Target, a cyclic diguanosine monophosphate-binding protein from Pseudomonadota: MKSDPAAERRRFQRFNFEGTVRLYSGTAMWETKLVDVSLKGVLIERPAEWNGKIGGGYRMDLRINNSVIISMGVSIAHIMPHRLGCRWEKIDLDSFAQLKRLIELNLGDPALLNRELSALGS

Starting design, an 89-residue minibinder: NPSLEELAEELLEAIGKDREKAKEIIREILEVVEEEEDVDIAVQRVFEVLEEKLSEEVLDEAHEAFYYLYVAAEDLEEIKEALEEVLEN

Co-folded model of the target and the binder:
């Protein structure tokens, strides 16, 4: 089936890492899918048994190709039926710098991004 | 990178194929953006308007489209301006 040209343009513009996200709070952990990532924050699928609130703080591990790429604190900014909007907390400058580089590569040079992700996962 | 206008147009398209009905929903979103001073509260209220007005089939796409506009914008004024532009076209 041929995709709608507008949908293809939107999907390309929002090139998503194929990845998973783990949220941690104390001993609790939720695993879900990454929807999109930006310098402002991250959009994830809402975990089925998650019952937190806006403003709640979590540690997030963002994983691509089974390697943890980013481990940072987040807060829940927005709650939707199937999505959570999370804001990055700037508590680890090295992780934030790595995130910034990955986002910039995703927008400008996806081939280089793939090589860097492969190197990290080896 | 898409412009704010392009992101607002993607939102209009995600809301629905009936452009005039979709614009009515955009106007409700614009009212929220104009009323609120806190961007996080405004964005959450916009998500709630979309949940009230849209079917489950399009809701995730519409939520994502507005989220991308919010991410790209510097503040509520830029969101307001992008939504106003889409209503004029």
């Amino acid at each position: 089936m041929k995709s709608d040209p507008a949908a293809e343009r939107r999907r390309f513009q929002r090139f998503n890492f194929e990845g998973t996200v783990r949220l941690y709070s104390g001993t609790a952990m939720w695993e879900t899918k990454l929807v999109d990532v930006s310098l402002k924050g991250v959009l994830i699928e809402r975990p089925a048994e998650w019952n937190g609130k806006i403003g709640g703080g979590y540690r997030m591990d963002l994983r691509i190709n089974n390697s943890v790429i980013i481990s940072m604190g987040v807060s829940i900014a927005h709650i939707m039926p199937h999505r959570l909007g999370c804001r990055w907390e700037k508590i680890d400058l090295d992780s934030f710098a790595q995130l910034k580089r990955l986002i910039e590569l995703n927008l400008g040079d996806p081939a280089l991004l793939n090589r860097e992700l492969s190197a990290l996962g080896s | 990178n898409p412009s704010l206008e392009e992101l607002a147009e993607e939102l209009l398209e995600a809301i629905g194929k009936d452009r005039e009905k979709a614009k009515e929903i955009i106007r409700e979103i614009l009212e929220v953006v104009e009323e609120e001073e806190d961007v996080d509260i405004a964005v959450q209220r916009v998500f709630e308007v979309l949940e009230e007005k849209l079917s489950e089939e399009v809701l995730d796409e519409a939520h994502e489209a507005f989220y991308y506009l919010y991410v790209a914008a510097e503040d509520l004024e830029e969101i307001k301006e992008a939504l106003e532009e889409v209503l004029e076209n």

The site spanned the target's strands around V35–L43 and H78–R87 and the adjoining loops. It offered nonpolar surface at L43 and M80, an acid at D36, and basic side chains at R14, K40, R83 and R87. The binder met it mainly through helices 3 and 4. All structures and effects on binding were computed, not measured, with each outcome reflecting how the predicted interface was rated.

## Variant 1

E10W+Y70E gave a large predicted loss against the starting design, the first parent. Binder E10 had formed a salt bridge with target R14, while Y70 lay against target K40 and H78. The variant could not be placed reliably, and losing either the charge pair or the ring packing might explain that.

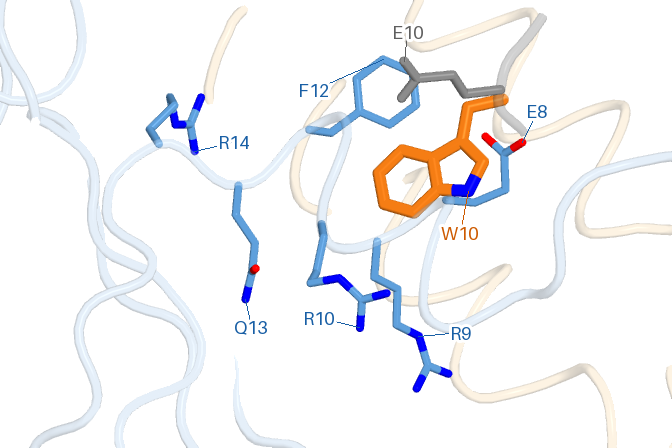
E10W near target R10 and R14, with the old side chain gray, the new one orange and target residues blue. In every panel, a dashed line is a polar contact in that particular model; the description keeps to bonds found in a majority of the models.

## Variant 2

The calculation strongly disfavored P2Y+D60F+Y70E. In the parent, P2 touched target Q13, and D60 hydrogen-bonded to target H82 and paired with R83. Phenylalanine can supply neither polar interaction, and the ring at binder position 70 was again missing. No dependable pose emerged.

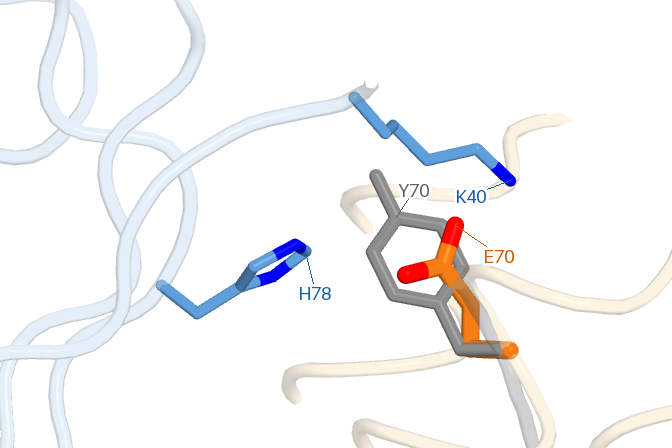
Y70E overlaid on the parent's pose, beside target K40 and H78.

## Variant 3

D40Q+D60I was predicted to diminish binding sharply. The binder's aspartates had paired with target R87 and R83, respectively. Neutralizing both probably spoiled the charge match with this basic surface, although the new geometry was uncertain.

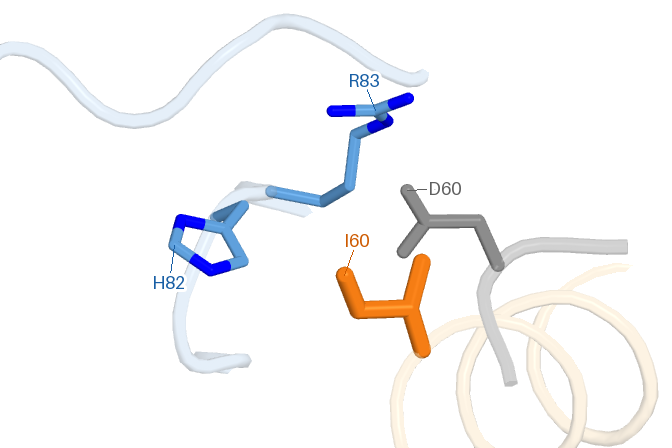
D60I beside target H82 and R83.

## Variant 4

E61D+Y70T brought a large predicted loss. Binder E61 had reached target R10, which a shorter acid might miss, and threonine offers much less surface than tyrosine to target K40 and H78. With no trustworthy pose, both explanations remained tentative.

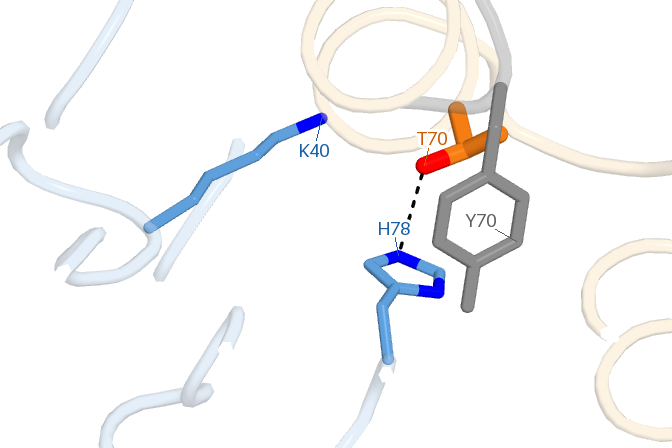
Y70T beside target K40 and H78.

## Variant 5

E10Q+E56K+D60E was heavily disfavored by the calculation. It neutralized the partner of target R14, reversed a charge that only grazed target H82, and lengthened the acid facing target H82 and R83. Keeping a negative charge at binder position 60 was not enough to retain a clear pose here.

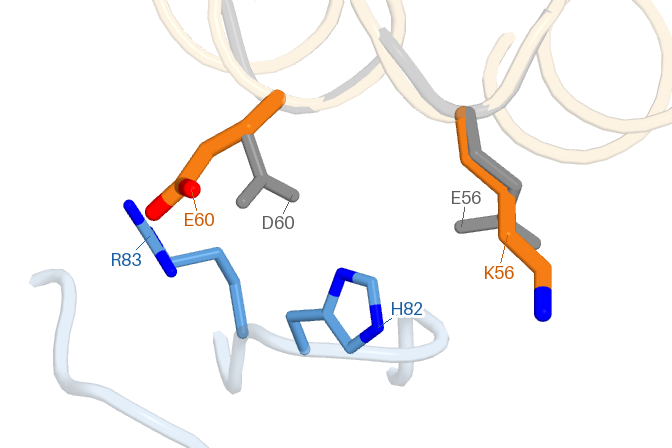
D60E and E56K overlaid on the parent's pose, near target H82 and R83.

## Variant 6

For P2L+D60S, the result was a predicted loss. Leucine replaced the proline resting on target Q13, and serine, though able to hydrogen-bond, lacked aspartate's charge for target R83. The binder's placement became uncertain, and either replacement could have contributed.

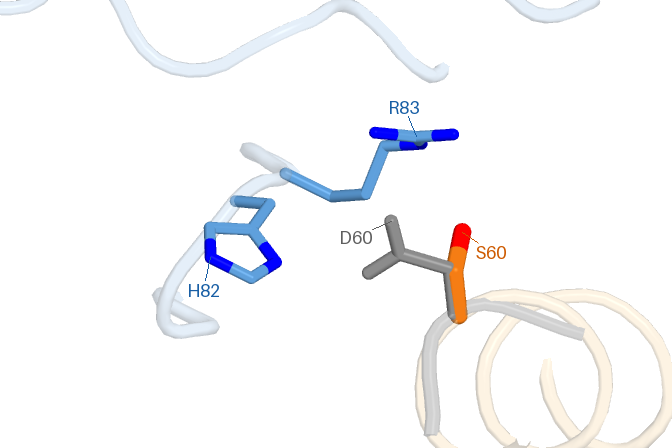
D60S overlaid on the parent's pose, near target H82 and R83.

## Variant 7

D40A+Y67K was predicted to diminish binding greatly. Alanine removed the partner of target R87, while lysine put a flexible, charged chain where a ring had covered target L43. That nonpolar patch would plausibly suit lysine poorly, but no reliable complex was available to show it.

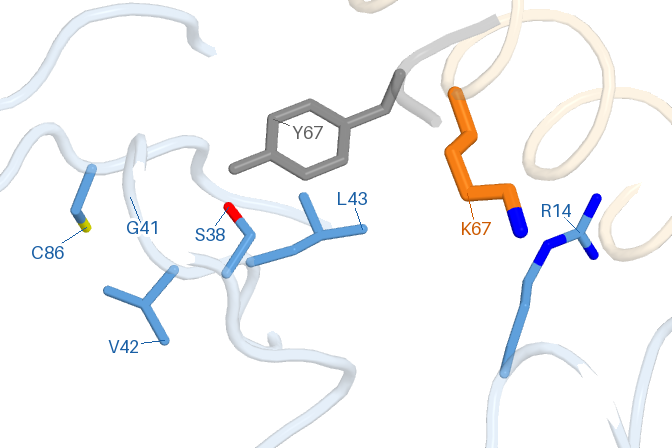
Y67K overlaid on the parent's pose, near target G41, V42 and L43.

## Variant 8

With E51G+L59F came a large predicted loss. Binder E51 had rested against target P81, which L59 only brushed. Glycine may have loosened helix 3, or phenylalanine may have crowded the target loop; the pose was too uncertain to tell.

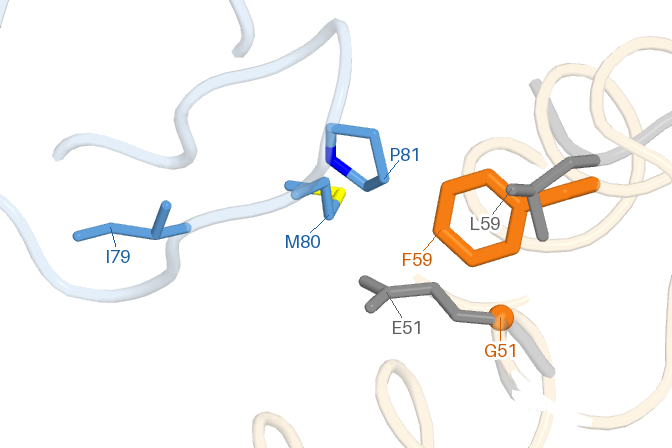
E51G and L59F overlaid on the parent's pose, near target I79, M80 and P81.

## Variant 9

The calculation strongly disfavored Y68E+V71D. Binder Y68 had lain against target R14 and D36, and V71 against target S38. The variant had no well-defined placement, perhaps because it gave up packing surface and brought negative charge close to target D36.

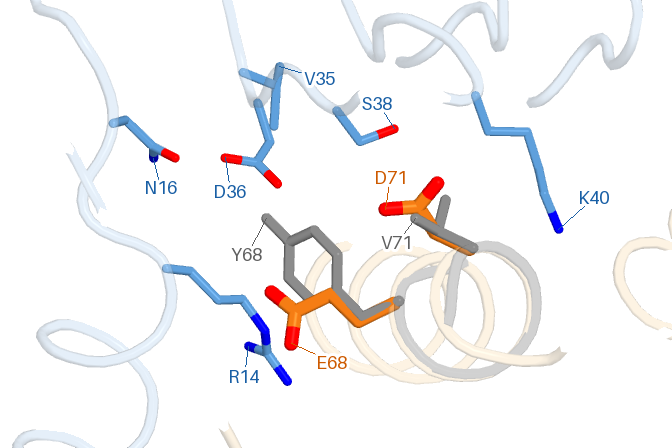
V71D and Y68E overlaid on the parent's pose, near target R14, D36 and S38.

## Variant 10

N1S+P2M gave a predicted gain and became the parent. Binder N1 had grazed target L107 and P2 had touched target Q13, yet neither new residue held a steady contact with the target. The contacts did not explain the gain.

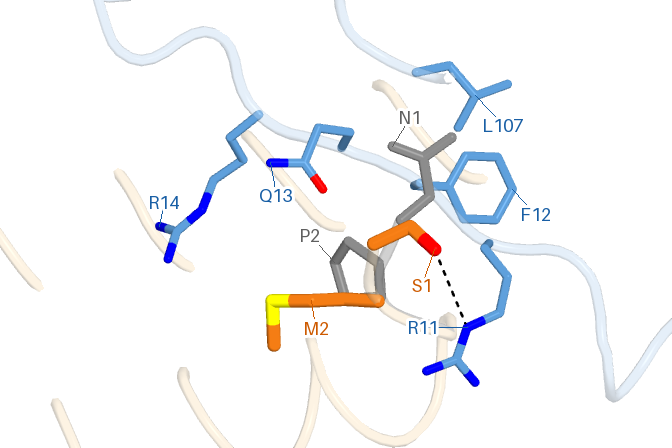
P2M and N1S near target Q13 and L107, with the old binder overlaid on the new pose.

## Variant 11

E64L+Y68R was predicted to boost binding and was carried forward. Binder E64 had touched target V35 and paired with R83; L64 instead leaned on target D36. R68 formed a salt bridge with that same aspartate, where tyrosine had only packed, and binder Y67 gained a hydrogen bond to the backbone of target V42.

Removing an acid and adding a base near target D36 probably improved the local charge match, though neither replacement was tested alone.

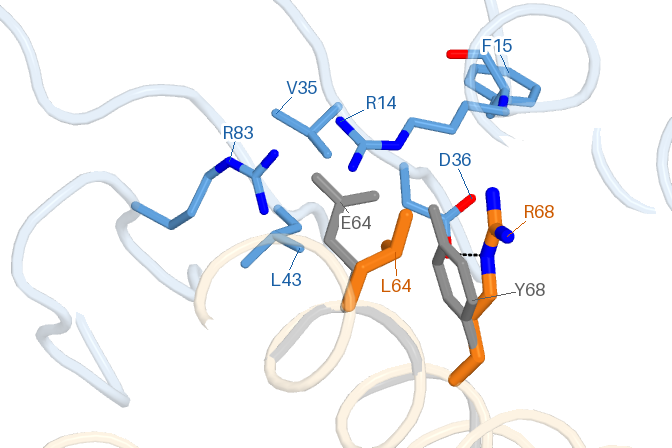
E64L and Y68R near target R14, D36 and R83, with the old binder overlaid on the new pose.

## Variant 12

The calculation favored V46G+L54V+H63D, making it the next parent. Binder positions 46 and 54 had no steady target contact before or after, and D63 lay against target M80 as histidine had.

The differences appeared elsewhere. Binder D40 gained a backbone hydrogen bond with target H78, Q44 settled against that histidine, and L59 closed onto target P81. R68 lost its packing against target D36 but kept the salt bridge. A small reseating of the helices could account for the gain, which belonged to the replacements jointly.

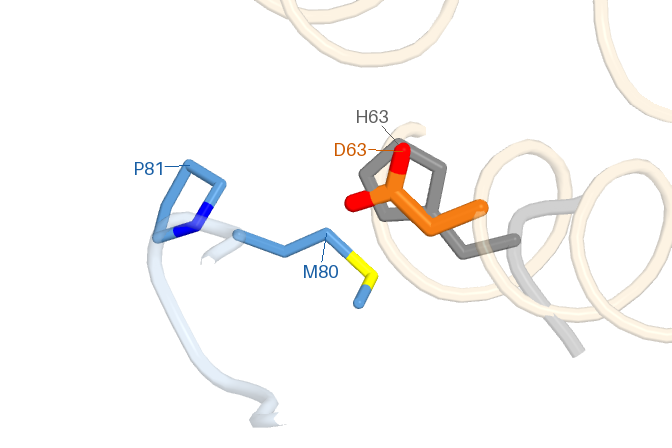
H63D beside target M80 and P81.

## Variant 13

D60G+L64K+Y67E produced a large predicted loss. It removed the side chain engaging target H82 and R83, exchanged the leucine on target D36 for lysine, and put an acid where tyrosine had met target V42 and L43. No clear pose survived, suggesting that any attraction between lysine and target D36 could not compensate.

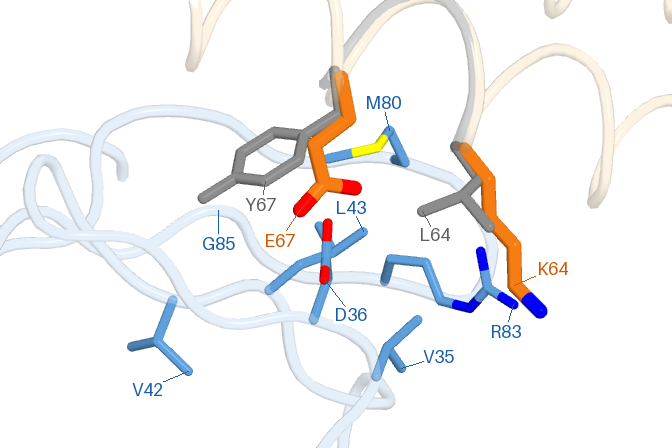
Y67E and L64K overlaid on the parent's pose, near target D36, V42 and L43.

## Variant 14

E56R+D63A+L64A was predicted to diminish binding severely. Binder E56 had no steady partner, but D63 and L64 had covered target M80 and D36, respectively. Trimming both to alanine may have left helix 4 poorly packed against the target, though the modelled placement was unreliable.

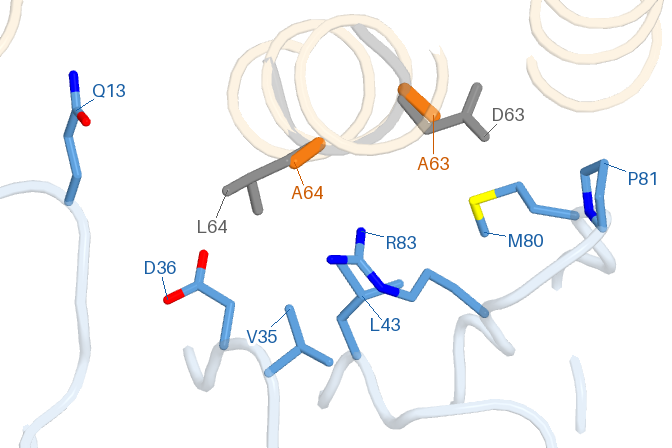
L64A and D63A overlaid on the parent's pose, near target D36 and M80.

## Variant 15

L59W+Y67L was strongly disfavored by the calculation. Tryptophan may have been too bulky beside target P81. Leucine at binder position 67 remained nonpolar, as would suit target L43, but lacked both the flat ring and the hydroxyl for the target V42 backbone. No convincing pose was found.

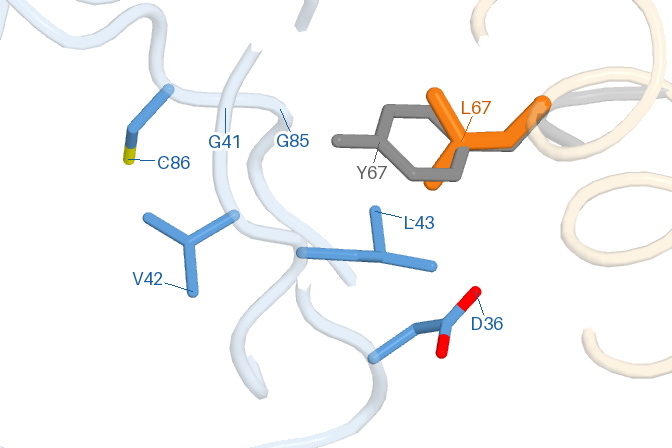
Y67L overlaid on the parent's pose, near target V42 and L43.

## Variant 16

R68Y+V71D+A73G led to a predicted loss. Binder Y68 packed against target R14 and D36 and hydrogen-bonded to the latter, but gave up arginine's salt bridge and its contacts with target Q13. D71 traded valine's packing for a hydrogen bond to target S38, while G73 kept the backbone bond to target K40.

Binder L59 also left target P81, and Y67 lost its bond to target V42. The new contacts, including a salt bridge from D60 to target R83, apparently did not repay these losses.

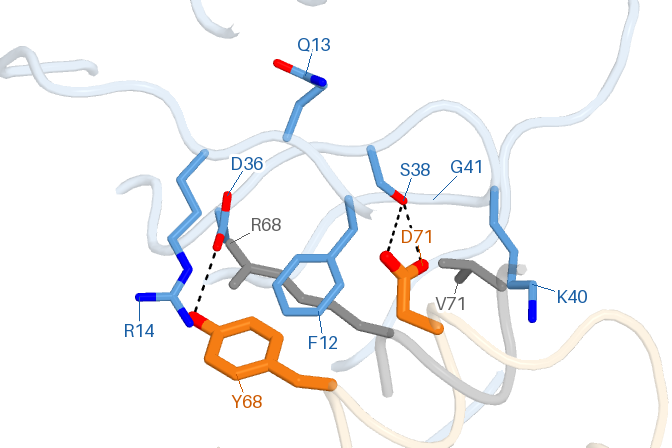
R68Y and V71D near target Q13, R14, D36, S38 and K40.

## Variant 17

E10Y+D60T was predicted to diminish binding. In this parent E10 only grazed target Q13, whereas Y10 rested on target F12. T60 kept the packing against target H82 and R83 and the backbone bond to R83, but lost the hydrogen bond to H82. That may have mattered, although binder E56 picked up a bond to the same histidine. Binder V71 also slipped off target S38.

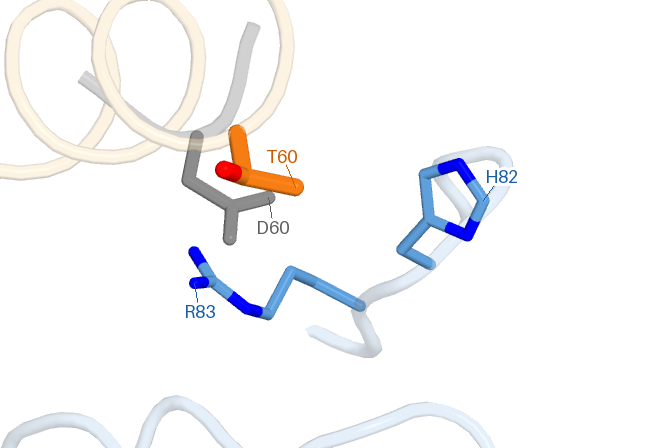
D60T beside target H82 and R83.

## Variant 18

F47W+Y67F gave a large predicted loss. Binder F47 had fitted against target H78 and M80, where tryptophan would need more room. Phenylalanine at binder position 67 kept the ring but lacked the hydroxyl for the target V42 backbone. The pose became uncertain, so conserving aromatic character at both positions was insufficient.

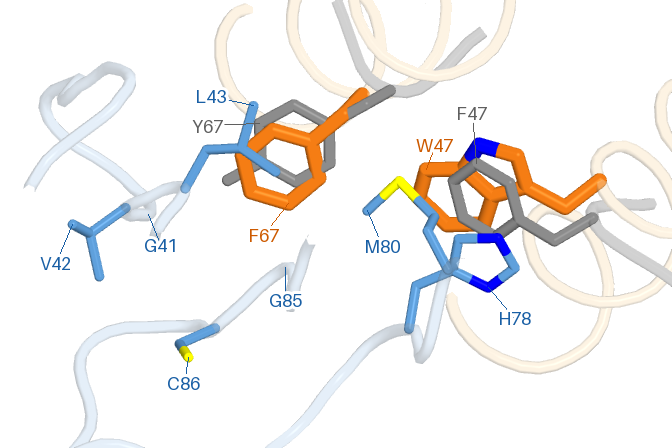
Y67F and F47W near target V42, L43, H78 and M80.

## Variant 19

The calculation disfavored F47Y+L64I+R68V. Binder Y47 still lay against target H78 and M80, but I64 touched target R83 instead of D36, and V68 had no steady partner. Binder Y67 gained packing against target D36 while losing its bond to V42, and binder V71 left target K40. Losing arginine's links to target D36 and Q13 was a plausible cause, despite a restored salt bridge from D60 to target R83.

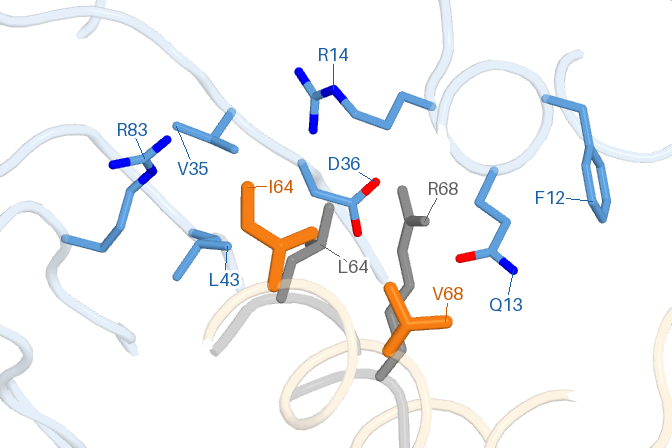
R68V and L64I near target Q13, D36 and R83.

## The final design

The best design was variant 12, carrying N1S+P2M+V46G+L54V+H63D+E64L+Y68R. It had a confidently modelled interface and a large predicted gain over the start.

Final sequence: SMSLEELAEELLEAIGKDREKAKEIIREILEVVEEEEDVDIAVQRGFEVLEEKVSEEVLDEADLAFYRLYVAAEDLEEIKEALEEVLEN

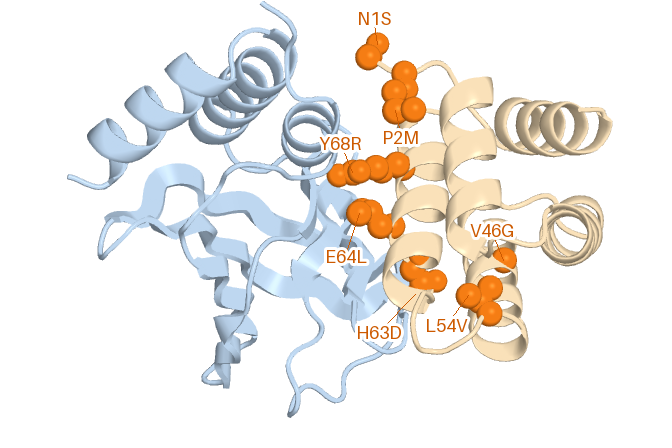
The final complex, with the target pale blue, the binder pale orange and side chains that differ from the start as orange spheres.

## What the predictions favored

On binder helix 4, the predictions favored leucine at 64 together with arginine at 68, offering packing and a complementary charge to target D36. Tyrosine at 67 supplied a ring for target L43 and a hydrogen bond to the V42 backbone. Aspartate at 60 engaged target H82 and R83, and aspartate at 63 rested on target M80. Binder Y70, V71 and A73 held target K40 through packing and backbone hydrogen bonds.

On helix 3, the preferred design kept an acid at 40 for target R87, glutamine at 44 for the target I79 backbone, and nonpolar V43 and F47 over target H78. Binder E51 and L59 both lay against target P81.

Because every variant combined replacements, these preferences were inferences. The calculations argued against combinations that removed the binder's aspartates at 40 and 60 or tyrosines at 67 and 70, enlarged 47 or 59, trimmed 63 and 64 to alanine, or placed acids at 68 and 71. They favored a binder with close packing over the target's strands, acids toward its basic side, and a positive charge at its D36.